Scientist: What surface does this 79-residue minibinder cover on its target, sterol-4alpha-carboxylate 3-dehydrogenase (decarboxylating) from Chloroflexota?

Target: MELLNKLILITGANGFIGGRLAERLIADEGARVRGLVRDVTRVGARHSQDHLSLRNHLPIENDVQSSNSILANASPLRDAEIMIGDVTDADVVRRAMDGCDAVVHCAAMQSGRAHLDEYRRVNVGGTLNLLRAAREANVERFIHISTINAHGIPPPRNANADSPLSFRGDFYSVSKAEGERAAREFANANNLPLVVIRPGCTYGPRSQAWTLSPLARVRRGAPVLIGGGNGICNAVYIDNLVDLIMLAMKNDAAIGLAFIGTEGRGVTWREFYGAYARMLGGKQLHARSVSRAFALTVTTGFEWLAKLTGYPPRIARSSIEFYSHQVVFDISNATRLLGYQARISFEEGMARTERWLSESGYLNDT

Starting binder: SIYEKILDYLIKKMPEIIEKTEKEEKYDDGKSAEEYKEDFEEAKEEYLEALENGEDPFIPAIKYITIYLDYKFYPPPFD

Folding the sequences together gives this model.
């Protein structure tokens, strides 16, 4: 579809991927963006306790103009229409979909301590709400943001977009695989123009999980590598991922297909953490390494301690497999069908990330 | 008993473990540190309450140590 002057609904628009996509759709394509966000305090604006204190007793309604004037002044969403609501509320979703030409569904639950039913309520139920509303609104494109972890951890050998999904493992990955399956089944049954994007480890400016947290851990000398850090990180720089999403929106060849949102290259975990170490004064990465077998044994011990103490640890067997597997996801269908190339190399992506970190004060710590 | 010797050692070491943990948290400005801070405070309160009430503090002490090991070795893999 042509994107100029189209109204694009982005769920999770206050998140890392959704926020950058919104910014680029407006600046580069001349699209209009409506963001559906659950919590105004997470719209990417600078937080002020004075603002929160003054507004604590007022209901937050679907007043997009008020949200923009208060919360979005310094955020990537300042030029977007903002609606406050949860994807699990079908009435809010239907209202948010009204007048939209396309949808990008980025919202997901990622809490590490919820039961599977809570993940399913958001990641499956919320997805179905959006699909039904999108069908009623006759949108020209529905982009579903999944994850490479929907293939399972570890992924299959030679994993690509046609590889089977896995419905076993951690609750987040299971719920994302279930949500993707539901989306594909719904779209097939209703002729909805669905495209699935499965991102890898997406890094760049404002990334909490793959930029700020890794940087903080390297600064503290705290990362522990599995098997010397020789496992594969399927890293993707945020603007490469956004390029793929925008190609999937523009090209009708994408409809009905899934695409792996990675870079098709074998960056190791040692290289990934090493890049952040170099930003911290040119330091070599000083990280301890443990064997895969030892890490799995220790993780089994944590399962036992969780039973004894009632504390469920966040590290699990899937974490060990995630940081130790040797699979580079194949992106060749995106190249062939969409002309996708990860044009920003790992070195350039880290250079851009470093400039943002420096300008934002994250590299000034002693 | 062996259990009593282990428990006596844990009680002796817990102040040192708590002090080390709180020092490391003070210098960790990541979002995950904030999530673990609540876990640490809960287990610390359970431990101190057990000591105050003359109850066996073993489970709270082990819980605190388990949280420390999870905090020390957990990377944030999914967002």
């Amino acid at each position: 579809m042509e994107l100029l002057n189209k109204l694009i609904l982005i769920t999770g628009a206050n998140g890392f991927i959704g926020g950058r996509l919104a910014e680029r759709l407006i600046a580069d394509e001349g699209a209009r963006v409506r963001g559906l966000v659950r919590d105004v305090t997470r719209v990417g604006a600078r937080h002020s306790q004075d603002h929160l204190s003054l507004r604590n007793h007022l209901p937050i309604e679907n007043d997009v103009q008020s949200s923009n004037s208060i919360l979005a002044n310094a955020s990537p969403l300042r030029d977007a229409e903002i609606m406050i609501g949860d994807v699990t509320d079908a009435d809010v979703v239907r209202r948010a979909m009204d007048g939209c030409d396309a949808v990008v569904h980025c919202a997901a639950m990622q809490s590490g301590r919820a039961h599977l039913d809570e993940y399913r309520r958001v990641n499956v139920g919320g997805t179905l709400n959006l699909l039904r509303a999108a069908r009623e609104a006759n949108v020209e494109r529905f982009i579903h943001i999944s994850t490479i972890n929907a293939h399972g951890i570890p992924p299959p050998r030679n994993a690509n977009a046609d590889s089977p999904l896995s419905f076993r493992g951690d609750f987040y990955s299971v719920s994302k695989a279930e949500g993707e399956r539901a989306a594909r089944e719904f779209a097939n049954a209703n002729n909805l123009p669905l495209v699935v994007i499965r991102p890898g480890c997406t890094y760049g400016p404002r990334s909490q999980a793959w930029t700020l947290s890794p940087l903080a851990r390297v600064r503290r000398g705290a990362p522990v590598l599995i098997g010397g850090g020789n496992g594969i990180c399927n890293a993707v720089y945020i603007d490469n991922l956004v390029d793929l999403i925008m190609l999937a929106m523009k090209n009708d060849a994408a409809i009905g297909l899934a695409f792996i949102g990675t870079e098709g290259r074998g960056v190791t975990w040692r290289e990934f953490y090493g890049a952040y170490a170099r930003m911290l004064g040119g330091k070599q990465l000083h990280a301890r390494s443990v064997s895969r077998a030892f890490a799995l044994t220790v993780t089994t011990g944590f399962e036992w301690l969780a039973k004894l103490t009632g504390y469920p640890p966040r590290i699990a067997r899937s974490s060990i497999e995630f940081y130790s597997h040797q699979v580079v996801f194949d992106i060749s269908n995106a190249t062939r069908l969409l002309g996708y190339q990860a044009r920003i190399s790992f070195e350039e992506g880290m250079a851009r990330t470093e400039r943002w970190l420096s300008e934002s004060g994250y590299l000034n710590d002693t | 008993s062996i259990y009593e010797k282990i428990l006596d050692y844990l009680i002796k070491k817990m102040p040192e473990i708590i002090e080390k943990t709180e020092k490391e948290e003070k210098y960790d400005d990541g979002k995950s540190a904030e999530e673990y801070k609540e876990d640490f405070e809960e287990a610390k309160e359970e431990y101190l309450e057990a000591l105050e009430n003359g109850e066996d503090p073993f489970i709270p002490a082990i819980k605190y140590i388990t949280i420390y090991l999870d905090y020390k070795f957990y990377p944030p893999p999914f967002d």

Colleague: It covers a largely hydrophobic patch, including target F302, L305 and Y311, bordered by arginines. Binder helix 3 lies on the patch, helix 2 offers acidic side chains to target R113 and R314, and the C-terminal loop reaches target F322 and Y323. All structures and binding effects here are computed predictions, not measurements.

Scientist: With that design as the baseline, what does the loop substitution D29→Q do?

Colleague: It is predicted to weaken binding. Binder D29 only grazes target A216, and the variant has no reliable pose, so the contacts leave this unexplained.

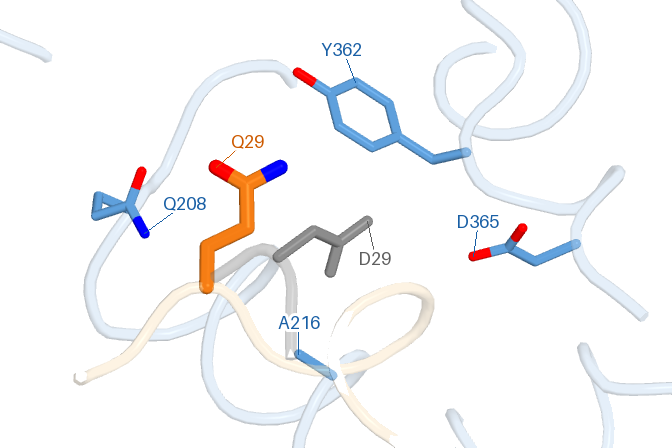
D29→Q is overlaid on the earlier pose, with the old side chain gray, the new one orange, and target residues including Q208 and A216 blue. The close-ups each come from a single predicted structure, whose polar contacts are dashed; the text follows the consensus of the predictions, so the two can differ.

Scientist: What about Y36→K/I59→A/P77→R?

Colleague: That design is predicted to bind far more weakly. In the baseline, binder Y36 in helix 2 rests against target R314, binder I59 in helix 3 meets target L308, and the loop proline brushes target W210. The new contacts are uncertain. Lost packing and added positive charge near arginines could both contribute.

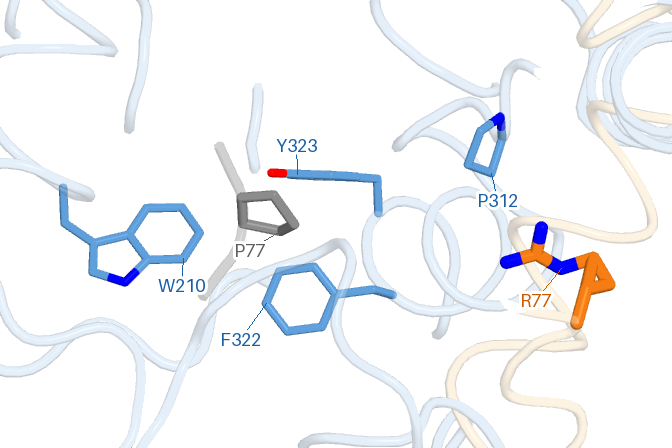
P77→R is overlaid on the earlier pose, with target W210, F322 and Y323.

Scientist: And D28→W/D39→E?

Colleague: The modelled interface deteriorates. Binder loop residue D28 normally forms a salt bridge with target R220, while D39 in helix 2 bridges target R113 and R314. Tryptophan removes a charge and glutamate lengthens a side chain, but without a dependable pose or separate variants, neither can be blamed.

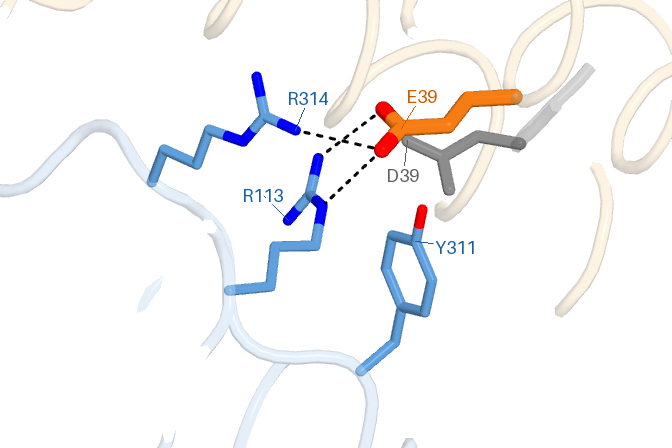
D39→E appears with target R113, Y311 and R314.

Scientist: What happens with P76→A in the terminal loop?

Colleague: It is predicted to be tolerated, leaving the baseline unchanged. Proline touches the target only lightly, whereas alanine makes a backbone hydrogen bond to target Y323. The rigid ring seems dispensable here.

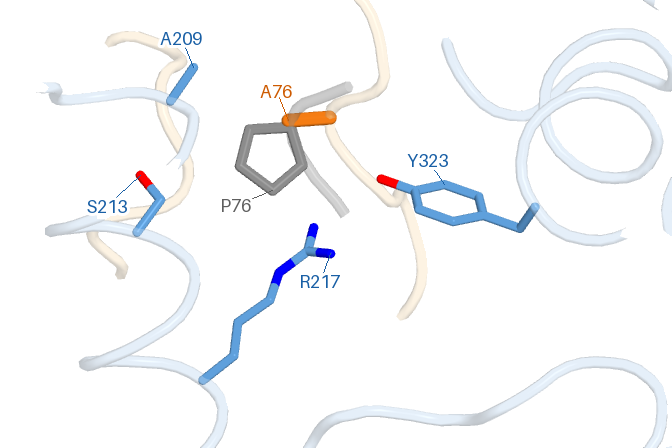
P76→A appears with target A209, S213, R217 and Y323.

Scientist: How about K63→R/I67→V in helix 3?

Colleague: The pair is predicted to be damaging. Both original side chains lie against target Y311, and the lysine also meets target T309. The variant cannot be placed confidently, but since charge is conserved, shape may matter here.

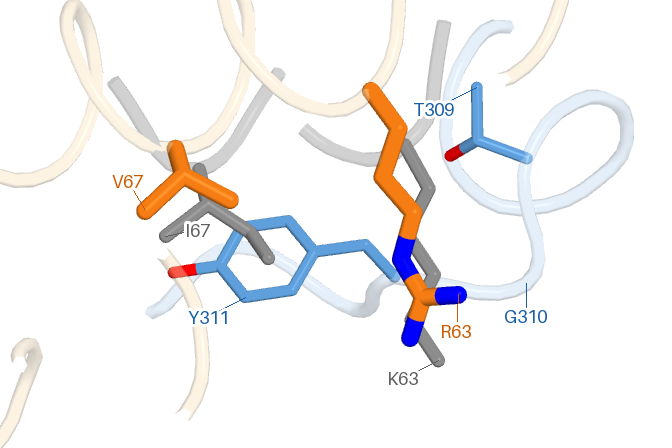
K63→R/I67→V appears with target T309, G310 and Y311.

Scientist: And F78→K, near the binder's end?

Colleague: Predicted binding weakens. Phenylalanine nestles against target N149, I153 and F322. Lysine's placement is unresolved, but a flexible, charged chain may replace that ring poorly.

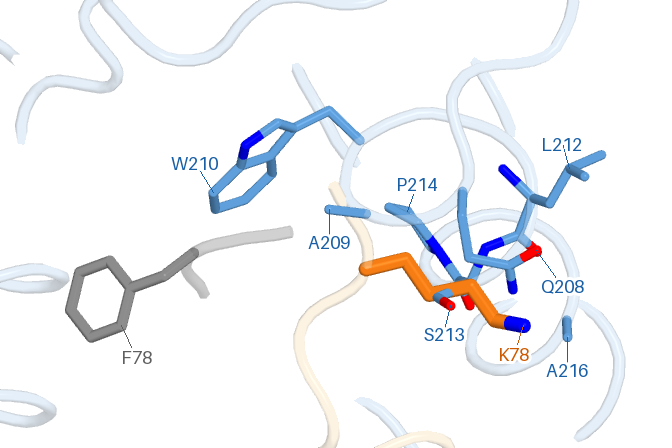
F78→K is overlaid on the earlier pose, with target Q208, W210 and S213.

Scientist: What do the loop substitutions K31→D/P77→M do?

Colleague: This design is predicted to bind more tightly and becomes the baseline. Binder position 31 stays peripheral, near target Q208. Where proline skimmed target W210, methionine packs against target V224 and I226 and makes a backbone hydrogen bond to R217. That may explain the gain, though neither substitution is isolated.

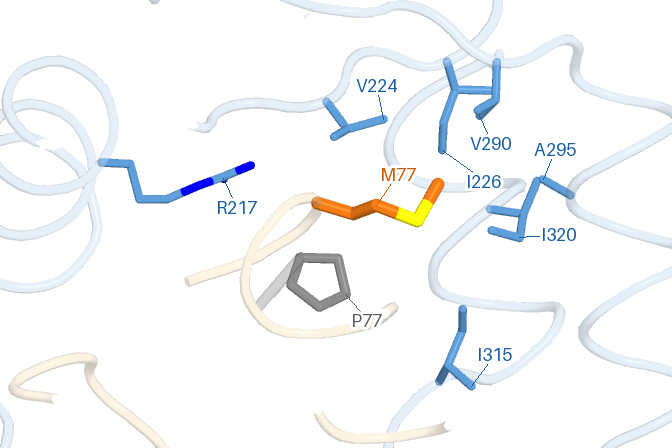
P77→M appears with target R217, V224 and I226, the old binder overlaid on the new pose.

Scientist: What about Y36→F/T66→F/P75→A?

Colleague: The modelled interface improves, and all three carry forward. In helix 3, binder F66 keeps threonine's contacts with target F302, L305 and Y311 and adds A306 and P313, plausibly filling the hydrophobic patch better. Binder F36 still meets target R314, while position 75 loses a glancing contact with target R217. The pose also shifts, so credit is hard to assign.

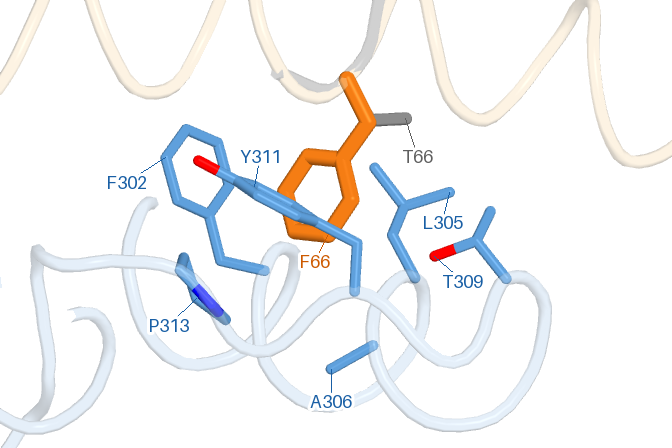
T66→F appears with target F302, L305, A306, Y311 and P313.

Scientist: And D39→R/I59→L?

Colleague: Together they are predicted to be severely damaging. Binder D39 pairs with target R314, and binder I59 touches target L308. No trustworthy pose emerges for the variant. Reversing the charge beside an arginine probably causes repulsion, although leucine may contribute.

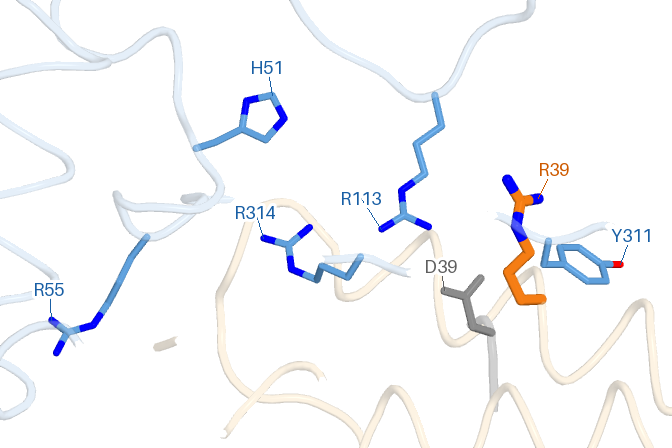
D39→R appears with target R113, Y311 and R314.

Scientist: What does E35→Q do in helix 2?

Colleague: Predicted binding is about the same, so the baseline keeps glutamate. Its salt bridges to target R113 and R314 give way to a hydrogen bond and packing with R314. A neutral polar group apparently suffices.

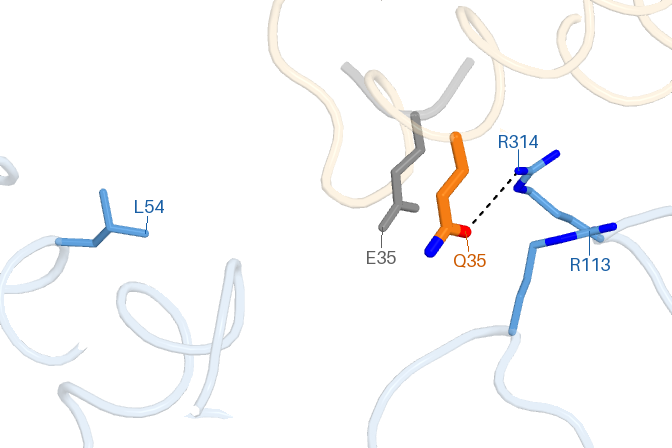
E35→Q appears with target L54, R113 and R314.

Scientist: How does F78→H fare?

Colleague: It is predicted to be advantageous and joins the baseline. Phenylalanine by now lies against target I315, S319 and Y323; histidine instead meets target Y172 in a shifted pose, and binder D39 regains a salt bridge to target R113. Given lysine's result, a ring with polar atoms may suit this position.

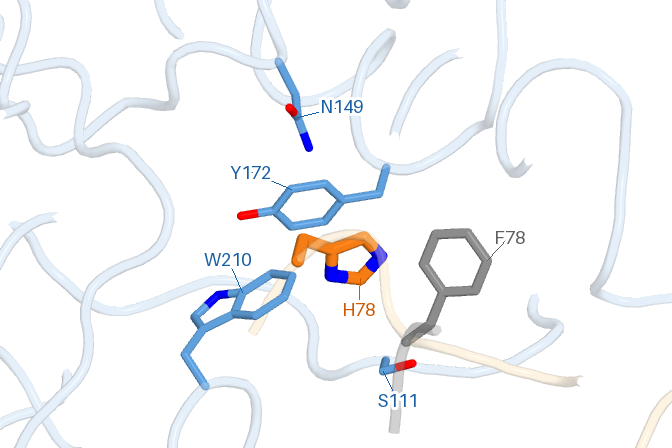
F78→H appears with target N149, Y172 and W210, the old binder overlaid on the new pose.

Scientist: And E25→I/S32→A/D79→N?

Colleague: The modelled interface improves, making this the baseline. Binder positions 25 and 32, in helices 1 and 2, have no persistent target contact before or after. Binder N79 keeps aspartate's hydrogen bond to target W210 and adds backbone-mediated bonds with target Q110, G200 and T202. Binder H78 also gains a hydrogen bond to target N149. The amide, which donates as well as accepts hydrogen bonds, may help, but is not tested alone.

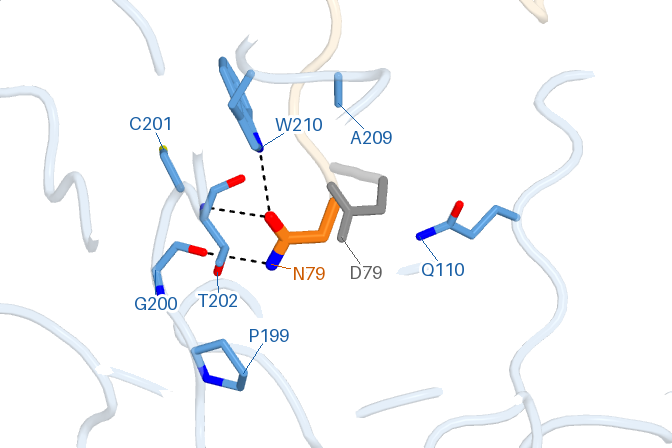
D79→N appears with target Q110, G200, T202 and W210.

Scientist: What about F73→H in helix 3?

Colleague: It is predicted to bind more weakly. Phenylalanine sits against target V224, which histidine scarcely reaches, and binder H78 loses its hydrogen bonds to target N149 and D170. The larger, nonpolar ring probably suits valine better.

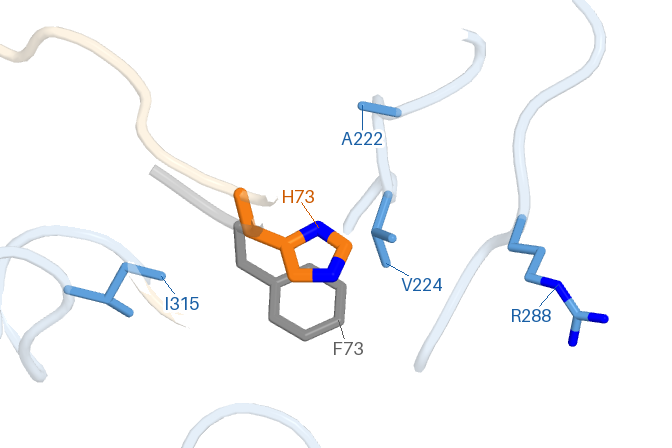
F73→H appears with target A222, V224 and I315.

Scientist: And F66→W?

Colleague: The modelled interface deteriorates sharply. Tryptophan retains most of phenylalanine's partners, exchanging target A306 for T309. That hardly explains so large a loss, though the bulkier ring may fit poorly.

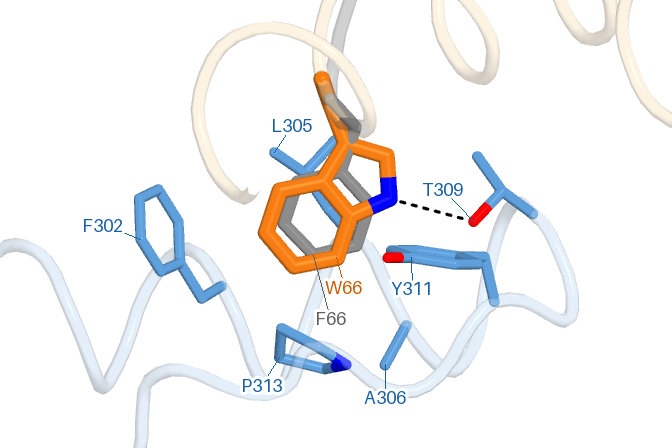
F66→W appears with target F302, A306, T309 and Y311.

Scientist: What comes of I59→V/I67→D/A75→R?

Colleague: Much weaker binding is predicted, despite new contacts. Binder position 59 moves from target L308 to T309. Position 67 stays on target Y311 and adds a salt bridge to R113, while binder position 75 extends beyond target Y323 to P223, V224 and Y273. However, binder D39 loses target R113 and Y311, and binder F36 loses target R314. The new contacts may come at the expense of better ones.

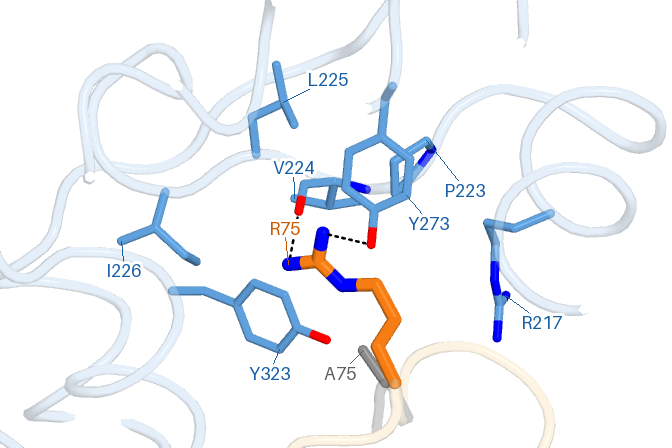
A75→R appears with target P223, V224, Y273 and Y323.

Scientist: And I62→T/Y74→R/H78→N?

Colleague: This design is predicted to bind far more weakly. In helix 3, threonine packs against target T309, which isoleucine only brushed. But binder loop position 74 trades packing on target R314 for a positive charge near target R217 and R220. Binder N78 also lacks histidine's contacts with target N149, D170 and Y172. Repulsion and lost hydrogen bonds are both plausible causes.

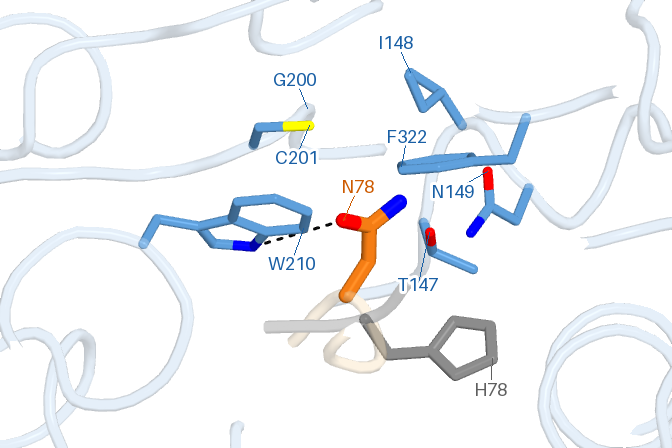
H78→N appears with target N149, W210 and F322.

Scientist: Which design is best overall?

Colleague: The one carrying E25→I/K31→D/S32→A/Y36→F/T66→F/P75→A/P77→M/F78→H/D79→N. It is predicted to bind far more tightly than the start, with a confidently modelled interface.

Final binder: SIYEKILDYLIKKMPEIIEKTEKEIKYDDGDAAEEFKEDFEEAKEEYLEALENGEDPFIPAIKYIFIYLDYKFYAPMHN

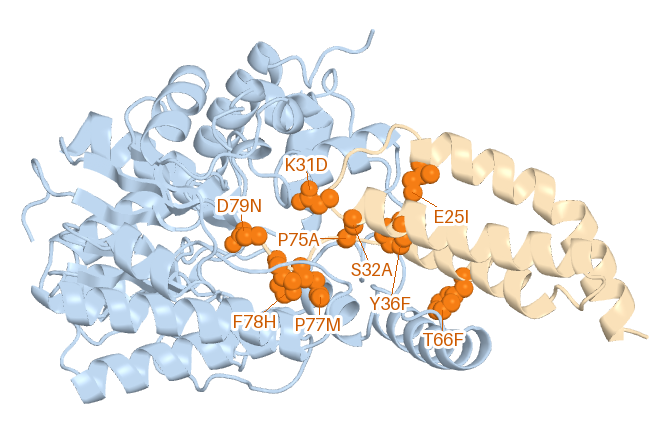
The final complex shows the target in pale blue and the binder in pale orange, with side chains that differ from the start as orange spheres.

Scientist: So what does this target want from a binder?

Colleague: The predictions favor well-fitted hydrophobic side chains on helix 3: binder F66 on the patch around target F302, binder I67 on target Y311, and binder F73 on target V224. Binder D70, never varied, hydrogen-bonds to target Y311 and the backbone of R314 and I315. On helix 2, they favor binder D39 facing target R113 and R314, with an aromatic ring at 36, while position 35 tolerates a neutral amide.

In the terminal loop, they favor binder M77, which ends up against target S318, S319 and F322, followed by the hydrogen-bonding binder residues H78 and N79. They disfavor tryptophan at binder position 66, histidine at 73, lysine at 78 and glutamine at 29. Designs with several substitutions also suggest avoiding positive charge beside the target's arginines.